# Design review: a nanobody against an XRE family regulator

The starting design is a 120-residue nanobody (VHH) modelled against an XRE family transcriptional regulator from Hyphomicrobiales, possibly a single domain of that protein.

Target sequence: MRLSGRQVGEVIGVSPATVSRLRSEGYRLEPGTKPFELAVLFVRLYRALDAMTGGDDAVSAAWLAAPNLALDAVPAERIRTVSGLLDVIAYLDARRARV

Starting nanobody: QVQLQESGGGLVQAGGSLRLSCAASGSTITVYNTGWYRQAPGKQRELLASILIRDMIQYADSVKDRFTISRDNAKNTVYLQINSLKPEDTAVYYCNSIIRSGSSPLESYWGQGTQVTVSS

Here is the predicted structure of the unmutated complex.
């Protein structure tokens, strides 16, 4: 499944420009900086969601928006911090491995 | 227009059971996630059980041995079987679903609630 930068940004809450740079590019973030490390984590989140949802943007958005008892949070709110983003990624990766 | 409607509440003695229904209606709808909540007087609304994507079912620890959530996709209806009821389960029970109608954006909808009263 291919998503536009706008669609990905809407699903995970990052700008379409950031998504486009991460997908197509050449975007030169300094490795080891907070912006670069954050961008890597959002790509991991997107891929984990895509794998779990079968590439359906609406399903991914719905999952992020719904309270999740295992995470004790709404994932869309949890990913606003780095620690929460890591927790959500780990949760999704564990679910994918069990399927 | 999209509507959610809970049903199946009522008065029941302690130890009894009820089956709550959350029916979604509307033209060309897709129901993505549904959660069951309850709110007792003077308390915060709490999430009890949910069906998320790919039939991922979750329960709050307080109810996981007594409550069972299930779905009938043909009827766009989600059920909550509530067993071994206790007086402290007395509350208004609500469902919330994330639904798309036609090509519209996803939206969250709440039902009106159904009263469950457990007498001792």
């Amino acid at each position: 499944m291919r998503l536009s930068g706008r669609q990905v940004g809407e699903v995970i809450g990052v700008s379409p420009a950031t998504v486009s740079r991460l997908r197509s590019e050449g975007y030169r973030l300094e490795p080891g900086t907070k912006p670069f490390e954050l961008a890597v984590l959002f790509v991991r989140l997107y891929r984990a969601l895509d794998a779990m949802t079968g590439g359906d943007d609406a399903v991914s958005a719905a999952w992020l928006a719904a309270p999740n008892l295992a995470l004790d949070a709404v994932p869309a709110e949890r990913i606003r911090t780095v620690s929460g983003l890591l927790d959500v990624i780990a949760y999704l990766d564990a679910r994918r491995a069990r399927v | 227009q999209v509507q959610l409607q809970e049903s199946g509440g009522g008065l029941v003695q302690a130890g009894g059971s009820l089956r709550l229904s959350c029916a979604a209606s509307g033209s060309t709808i897709t129901v993505y996630n549904t959660g069951w909540y309850r709110q007792a007087p003077g308390k915060q609304r709490e999430l009890l059980a949910s069906i998320l994507i790919r039939d991922m079912i979750q329960y709050a620890d307080s109810v996981k041995d007594r409550f069972t959530i299930s779905r009938d996709n043909a009827k766009n209806t989600v059920y909550l079987q509530i067993n071994s009821l206790k007086p402290e389960d007395t509350a208004v029970y609500y469902c919330n679903s994330i639904i798309r109608s036609g090509s519209s954006p996803l939206e969250s909808y709440w039902g009106q609630g159904t009263q469950v009263t457990v007498s001792s």

The binder sits over a target helix and the loop that follows it. Tyr32 and Asn33 of CDR1 and Ile98 and Leu106 of CDR3 cover the alanine-rich stretch from target Ala58 to Ala66. CDR2 reaches target Met52, Val59, Trp63, Asn68, Tyr91 and Arg95, while framework Leu47 rests on target Pro67 and Leu69.

Numbering is sequential along each chain, with no antibody scheme, and every replacement is in the binder. All structures and binding effects are computed estimates that experiments would have to confirm.

## 1. Ser104Gly

Once Ser104Gly is made, the binder is predicted to grip the target about as tightly as the starting design does. Neither residue makes a lasting contact from this CDR3 position, so the lost hydroxyl probably matters little. The starting design remains the current lead.

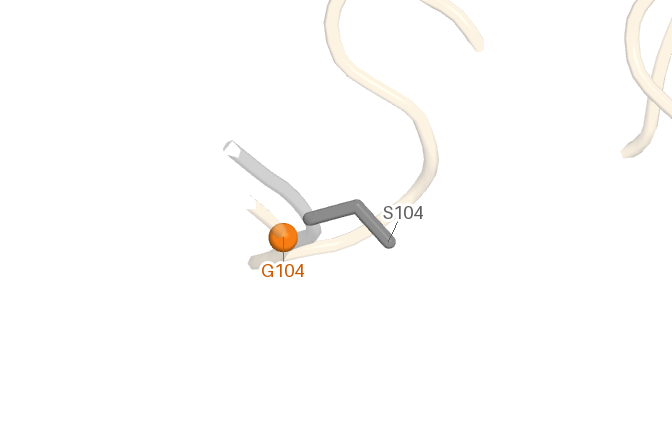
Ser104Gly, with no target residue near enough to draw; close-ups show old side chains in gray, new ones in orange and target residues in blue. These views use one predicted model apiece and draw its polar contacts as dashes; the text goes by what most predictions agree on, which may be fewer bonds.

## 2. Tyr32Phe and Arg54Phe

Predicted affinity following Tyr32Phe and Arg54Phe turns out far lower, and the variant cannot be placed reliably. In the current lead, Tyr32 lies against target Ala58, Val59 and Ala62, and Arg54 hydrogen-bonds to the backbone of target Met52. Both replacements remove polar groups, and either could be responsible. Neither is kept.

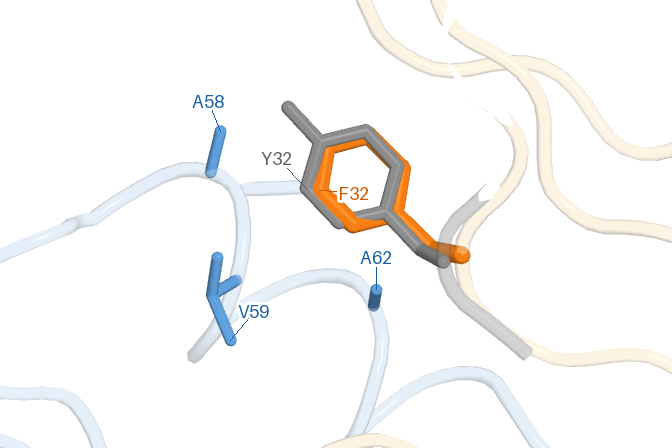
Tyr32Phe beside target Ala58, Val59 and Ala62.

## 3. Ile98Thr

With Ile98Thr, the binder's modelled affinity rises. Isoleucine covers target Ala62, Ala65 and Ala66, whereas the smaller threonine only grazes Ala62, and CDR1 also loses some contact. Elsewhere, binder Arg100 gains a salt bridge to target Asp56, binder Ile53 meets target Thr53, and binder Met56 meets target Met52. The benefit may come from this resettling. The variant becomes the current lead.

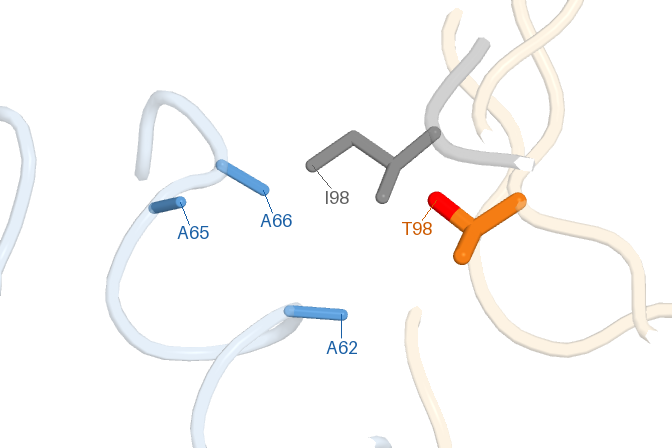
Ile98Thr beside target Ala62, Ala65 and Ala66.

## 4. Leu52Ser, Ile53Pro and Arg100Lys

Once Leu52Ser, Ile53Pro and Arg100Lys are made, the expected grip is far looser than the current lead's, with no dependable binding position. The first two replace hydrophobic side chains that cover target Trp63, and proline also constrains the CDR2 backbone. Lysine retains the charge that pairs with target Asp56. CDR2 is therefore the likelier cause, though unproven, and all three are dropped.

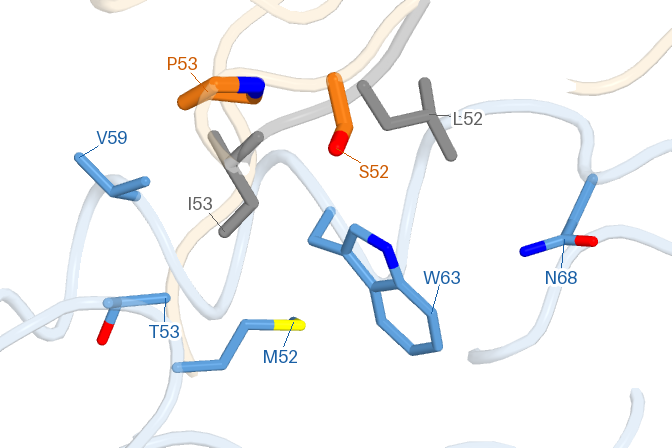
Ile53Pro and Leu52Ser laid onto the earlier design's pose, near target Met52, Val59 and Trp63.

## 5. Met56Tyr

Computed affinity following Met56Tyr is lower. Methionine touches target Met52, Tyr91 and Arg95. Tyrosine keeps the latter two and hydrogen-bonds to both, but neither it nor binder Ile53 now reaches target Met52. In this setting, the new bonds may not repay the lost hydrophobic contact. The current lead keeps Met56.

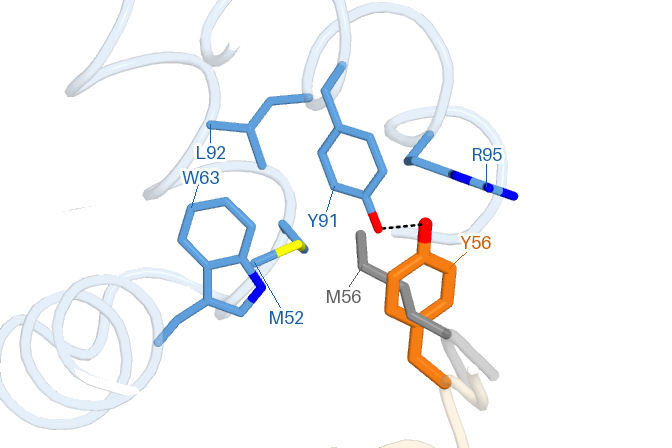
Met56Tyr among target Met52, Trp63, Tyr91 and Arg95.

## 6. Asn33Tyr

Asn33Tyr modifies CDR1, and predicted affinity rises. Asparagine only brushes target Ala62, Trp63 and Ala66, while tyrosine settles against Ala66, plausibly because a broad ring covers a small methyl group well. Binder Tyr32 regains target Ala58, and binder Leu52 adds target Val59 and Ala62, although binder Ile53 loses most of its partners. Tyr33 is carried forward.

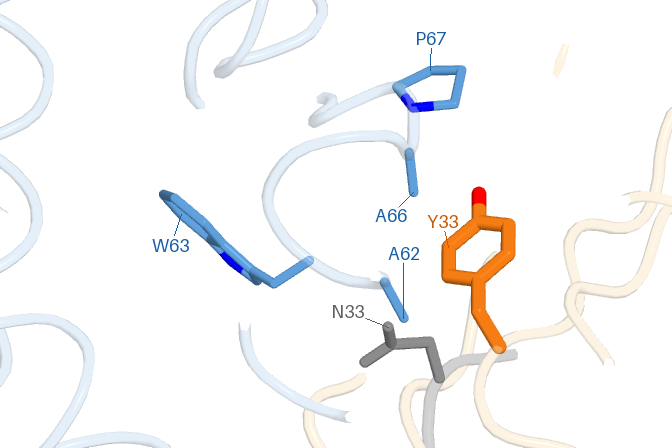
Asn33Tyr beside target Ala62, Trp63, Ala66 and Pro67.

## 7. Arg54Pro, Met56Tyr and Thr98Ile

Once Arg54Pro, Met56Tyr and Thr98Ile are made, the binder is predicted to hold the target more tightly than the current lead does. Proline gives up arginine's hydrogen bond to the backbone of target Thr53 and makes no lasting contact. Tyr56 keeps target Met52, hydrogen-bonds to its backbone and reaches target Arg95. Ile98 again covers target Ala62 and Ala66.

Earlier single replacements favored methionine at 56 and threonine at 98, so either those preferences depend on the surroundings or proline outweighs them. Credit cannot be divided, and all three are kept.

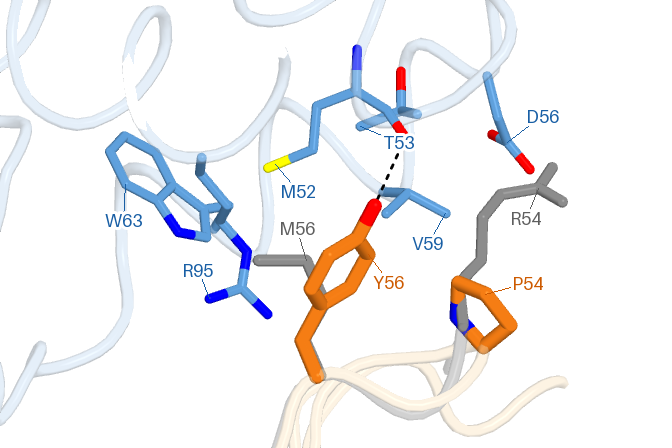
Met56Tyr and Arg54Pro near target Met52, Thr53, Trp63 and Arg95.

## 8. Ile53Thr and Glu107Arg

Modelled affinity following Ile53Thr and Glu107Arg comes out higher. Threonine only skims target Val59, which isoleucine rests on, and CDR3 position 107 has no lasting contact with either charge. Binder Tyr56, however, trades its bond to the target Met52 backbone for contact and a hydrogen bond with target Trp63. The backbone of binder Asp55 also bonds to target Arg95. A smaller residue at 53 may let CDR2 settle, but the charge reversal could contribute too. Both enter the current lead.

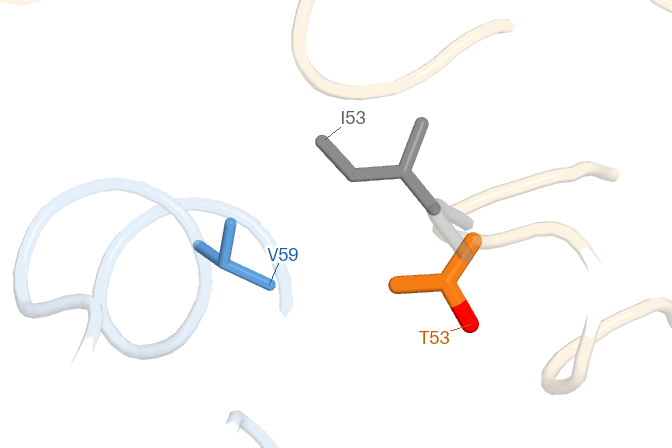
Ile53Thr beside target Val59.

## 9. Tyr56Glu

With Tyr56Glu, the binder's predicted affinity falls. Tyrosine lies against target Met52, Trp63 and Arg95 and hydrogen-bonds to target Trp63, Asn68 and Tyr91. Glutamate offers only a salt bridge to Arg95, and the backbone bond from binder Asp55 disappears. A charge pair seems a poor substitute for a ring that fills this partly hydrophobic site. Tyr56 stays.

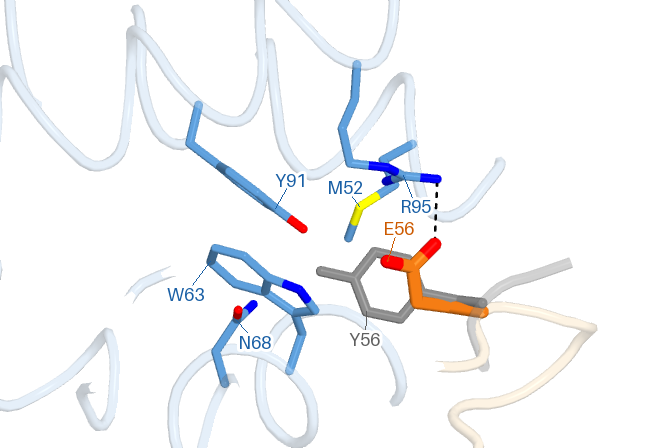
Tyr56Glu among target Met52, Trp63, Asn68, Tyr91 and Arg95.

## 10. Leu52Ile, Tyr59Asn and Arg100Tyr

Once Leu52Ile, Tyr59Asn and Arg100Tyr are made, the computed grip is much weaker than the current lead's. Isoleucine keeps target Trp63 but loses target Val59. Binder position 59 grazes target Leu69 either way, and position 100 loses a faint contact with target Ala58. Hydrogen bonds from binder Asp55 and Tyr56 also vanish. Isoleucine's branching near the backbone may unsettle CDR2, but its effect is not isolated. None is kept.

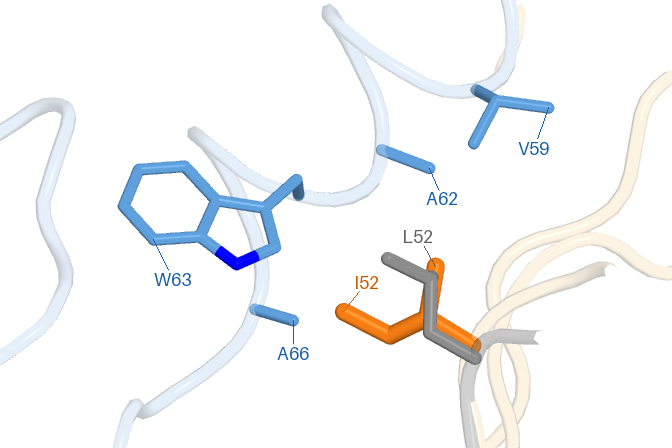
Leu52Ile beside target Val59, Ala62, Trp63 and Ala66.

## 11. Tyr32Trp, Tyr56Ser and Gln58Pro

Expected affinity following Tyr32Trp, Tyr56Ser and Gln58Pro is far lower, and no trustworthy complex emerges. Tryptophan adds bulk beside target Ala58 and Val59, and serine is too short to span tyrosine's site. Proline cannot reproduce glutamine's hydrogen bonds to target Asn68 and the Leu69 backbone. Any of these could hurt, and the current lead stands.

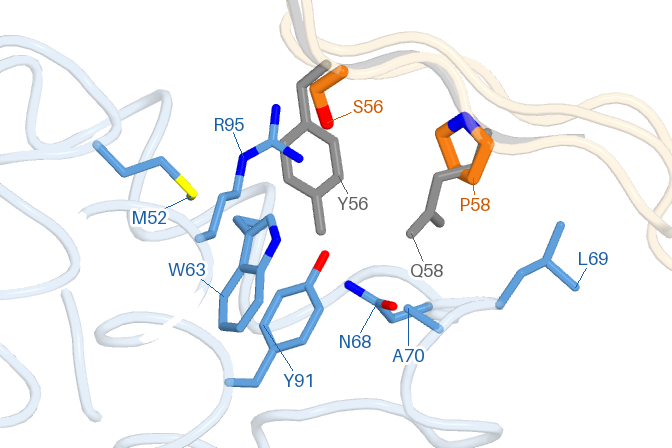
Tyr56Ser and Gln58Pro laid onto the earlier design's pose, near target Trp63, Asn68, Leu69 and Tyr91.

## 12. Leu52Ala and Leu106Tyr

Leu52Ala and Leu106Tyr alter CDR2 and CDR3, and modelled affinity falls sharply, leaving the binder's placement uncertain. Alanine probably leaves a gap over target Val59 and Trp63, while tyrosine may crowd target Ala58 and Ala61. The two effects cannot be separated, and both leucines stay.

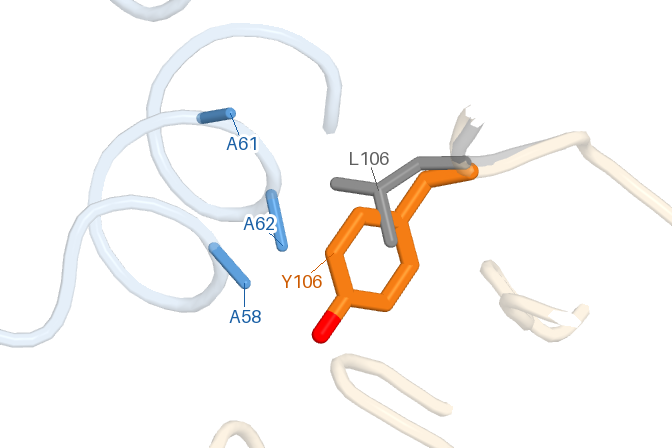
Leu106Tyr laid onto the earlier design's pose, beside target Ala58, Ala61 and Ala62.

## 13. Leu52Tyr

Once Leu52Tyr is made, the binder is predicted to grip far more loosely than the current lead does. The ring keeps target Trp63, swaps Val59 for Ala66 and hydrogen-bonds to the target Pro67 backbone. Despite other gains nearby, binder Tyr56 loses target Trp63 and binder Asp55 loses its bond to target Arg95. This suggests that leucine's shape lets its neighbors seat properly. Leu52 is retained.

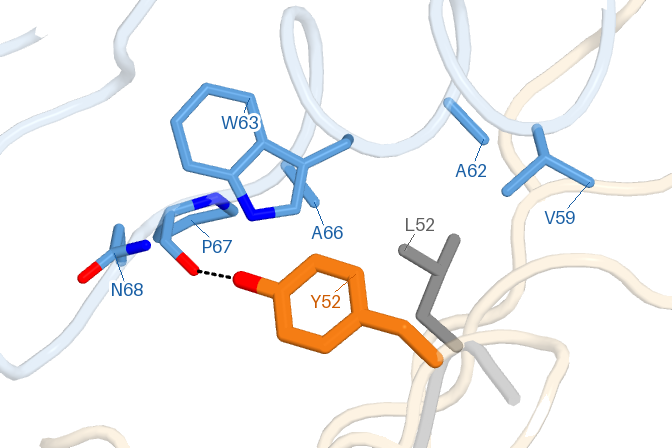
Leu52Tyr among target Val59, Trp63, Ala66 and Pro67.

## 14. Tyr33Gly, Ile53's successor Thr53Ser, and Arg100Leu

Computed affinity following Tyr33Gly, Thr53Ser and Arg100Leu turns out much lower, with no credible placement. Glycine removes the ring over target Ala66, while the other replacements alter only light contacts with target Val59 and Ala58. The missing ring is a plausible but unisolated cause. All three are dropped.

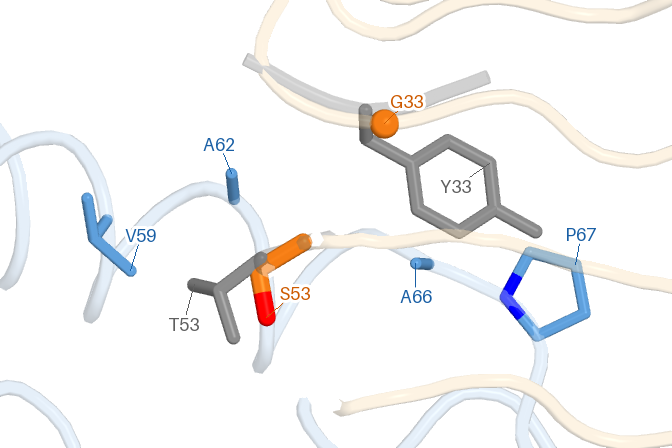
Tyr33Gly and Thr53Ser near target Val59, Ala62, Ala66 and Pro67.

## 15. Tyr32Glu and Arg100Ser

With Tyr32Glu and Arg100Ser, predicted affinity drops steeply. Glutamate keeps target Ala58 but trades Val59 for Ala62, and serine makes no lasting contact. Binder Tyr33 gains a bond to the target Pro67 backbone, but binder Asp55 and Tyr56 lose hydrogen bonds. Adding a negative charge and removing a positive one may be unfavorable near target Asp56. Neither is kept.

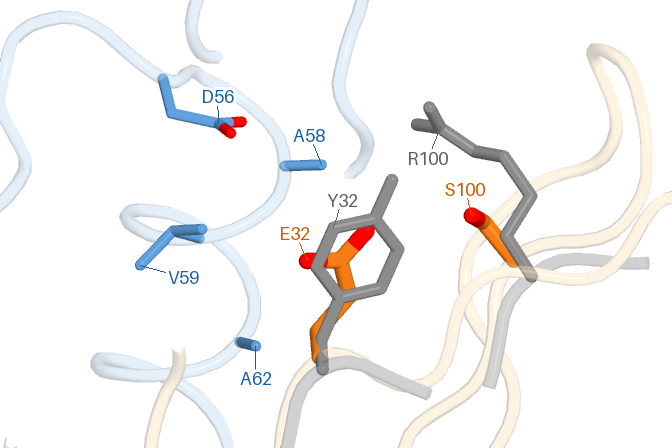
Tyr32Glu and Arg100Ser near target Asp56, Ala58, Val59 and Ala62.

## 16. Tyr32Arg

Once Tyr32Arg is made, the expected grip is looser than the current lead's. Arginine forms a salt bridge with target Asp56 and keeps Ala58, but loses Val59. Covering that nonpolar surface appears to be worth more than the charge pair. Tyr32 stays.

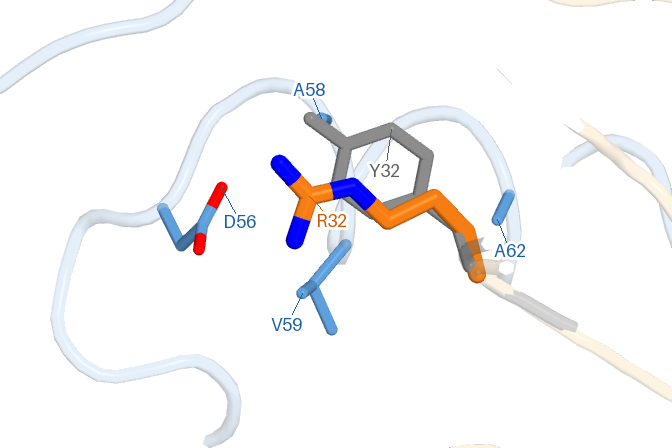
Tyr32Arg beside target Asp56, Ala58, Val59 and Ala62.

## The best design

Variant 8 is the best overall, carrying Asn33Tyr, Ile53Thr, Arg54Pro, Met56Tyr and Glu107Arg. It is predicted to bind far better than the starting design, with moderate confidence in its interface.

Final nanobody: QVQLQESGGGLVQAGGSLRLSCAASGSTITVYYTGWYRQAPGKQRELLASILTPDYIQYADSVKDRFTISRDNAKNTVYLQINSLKPEDTAVYYCNSIIRSGSSPLRSYWGQGTQVTVSS

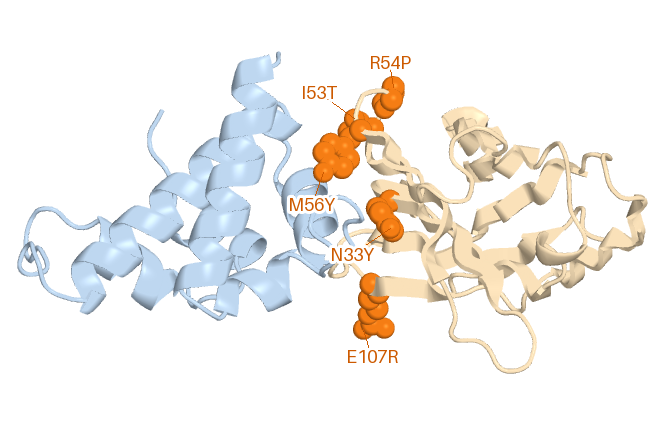
The final complex, with the target in pale blue, the binder in pale orange and side chains that differ from the start as orange spheres.

## What this target wants

The predictions favor nonpolar cover for the target's alanine-rich helix. Binder Tyr32 covers Ala58 and Val59, Tyr33 covers Ala66, and the aliphatic Ile98 and Leu106 lie along the same face, though threonine at 98 is preferred in the starting context. Framework Leu47, never varied, covers target Pro67 and Leu69.

In CDR2, they favor leucine at 52, against target Val59 and Trp63. Alongside Thr53 and Pro54, they favor a hydrogen-bonding aromatic at 56, where tyrosine links target Met52, Trp63, Asn68, Tyr91 and Arg95. Binder Gln58 supplies polar contacts to the target loop, although its value is not tested alone.

The predictions argue against trading the rings at binder positions 32 or 56 for salt bridges, and against resizing or reshaping Leu52. New contacts tend not to pay when they cost the hydrogen bonds made by binder Asp55 and Tyr56.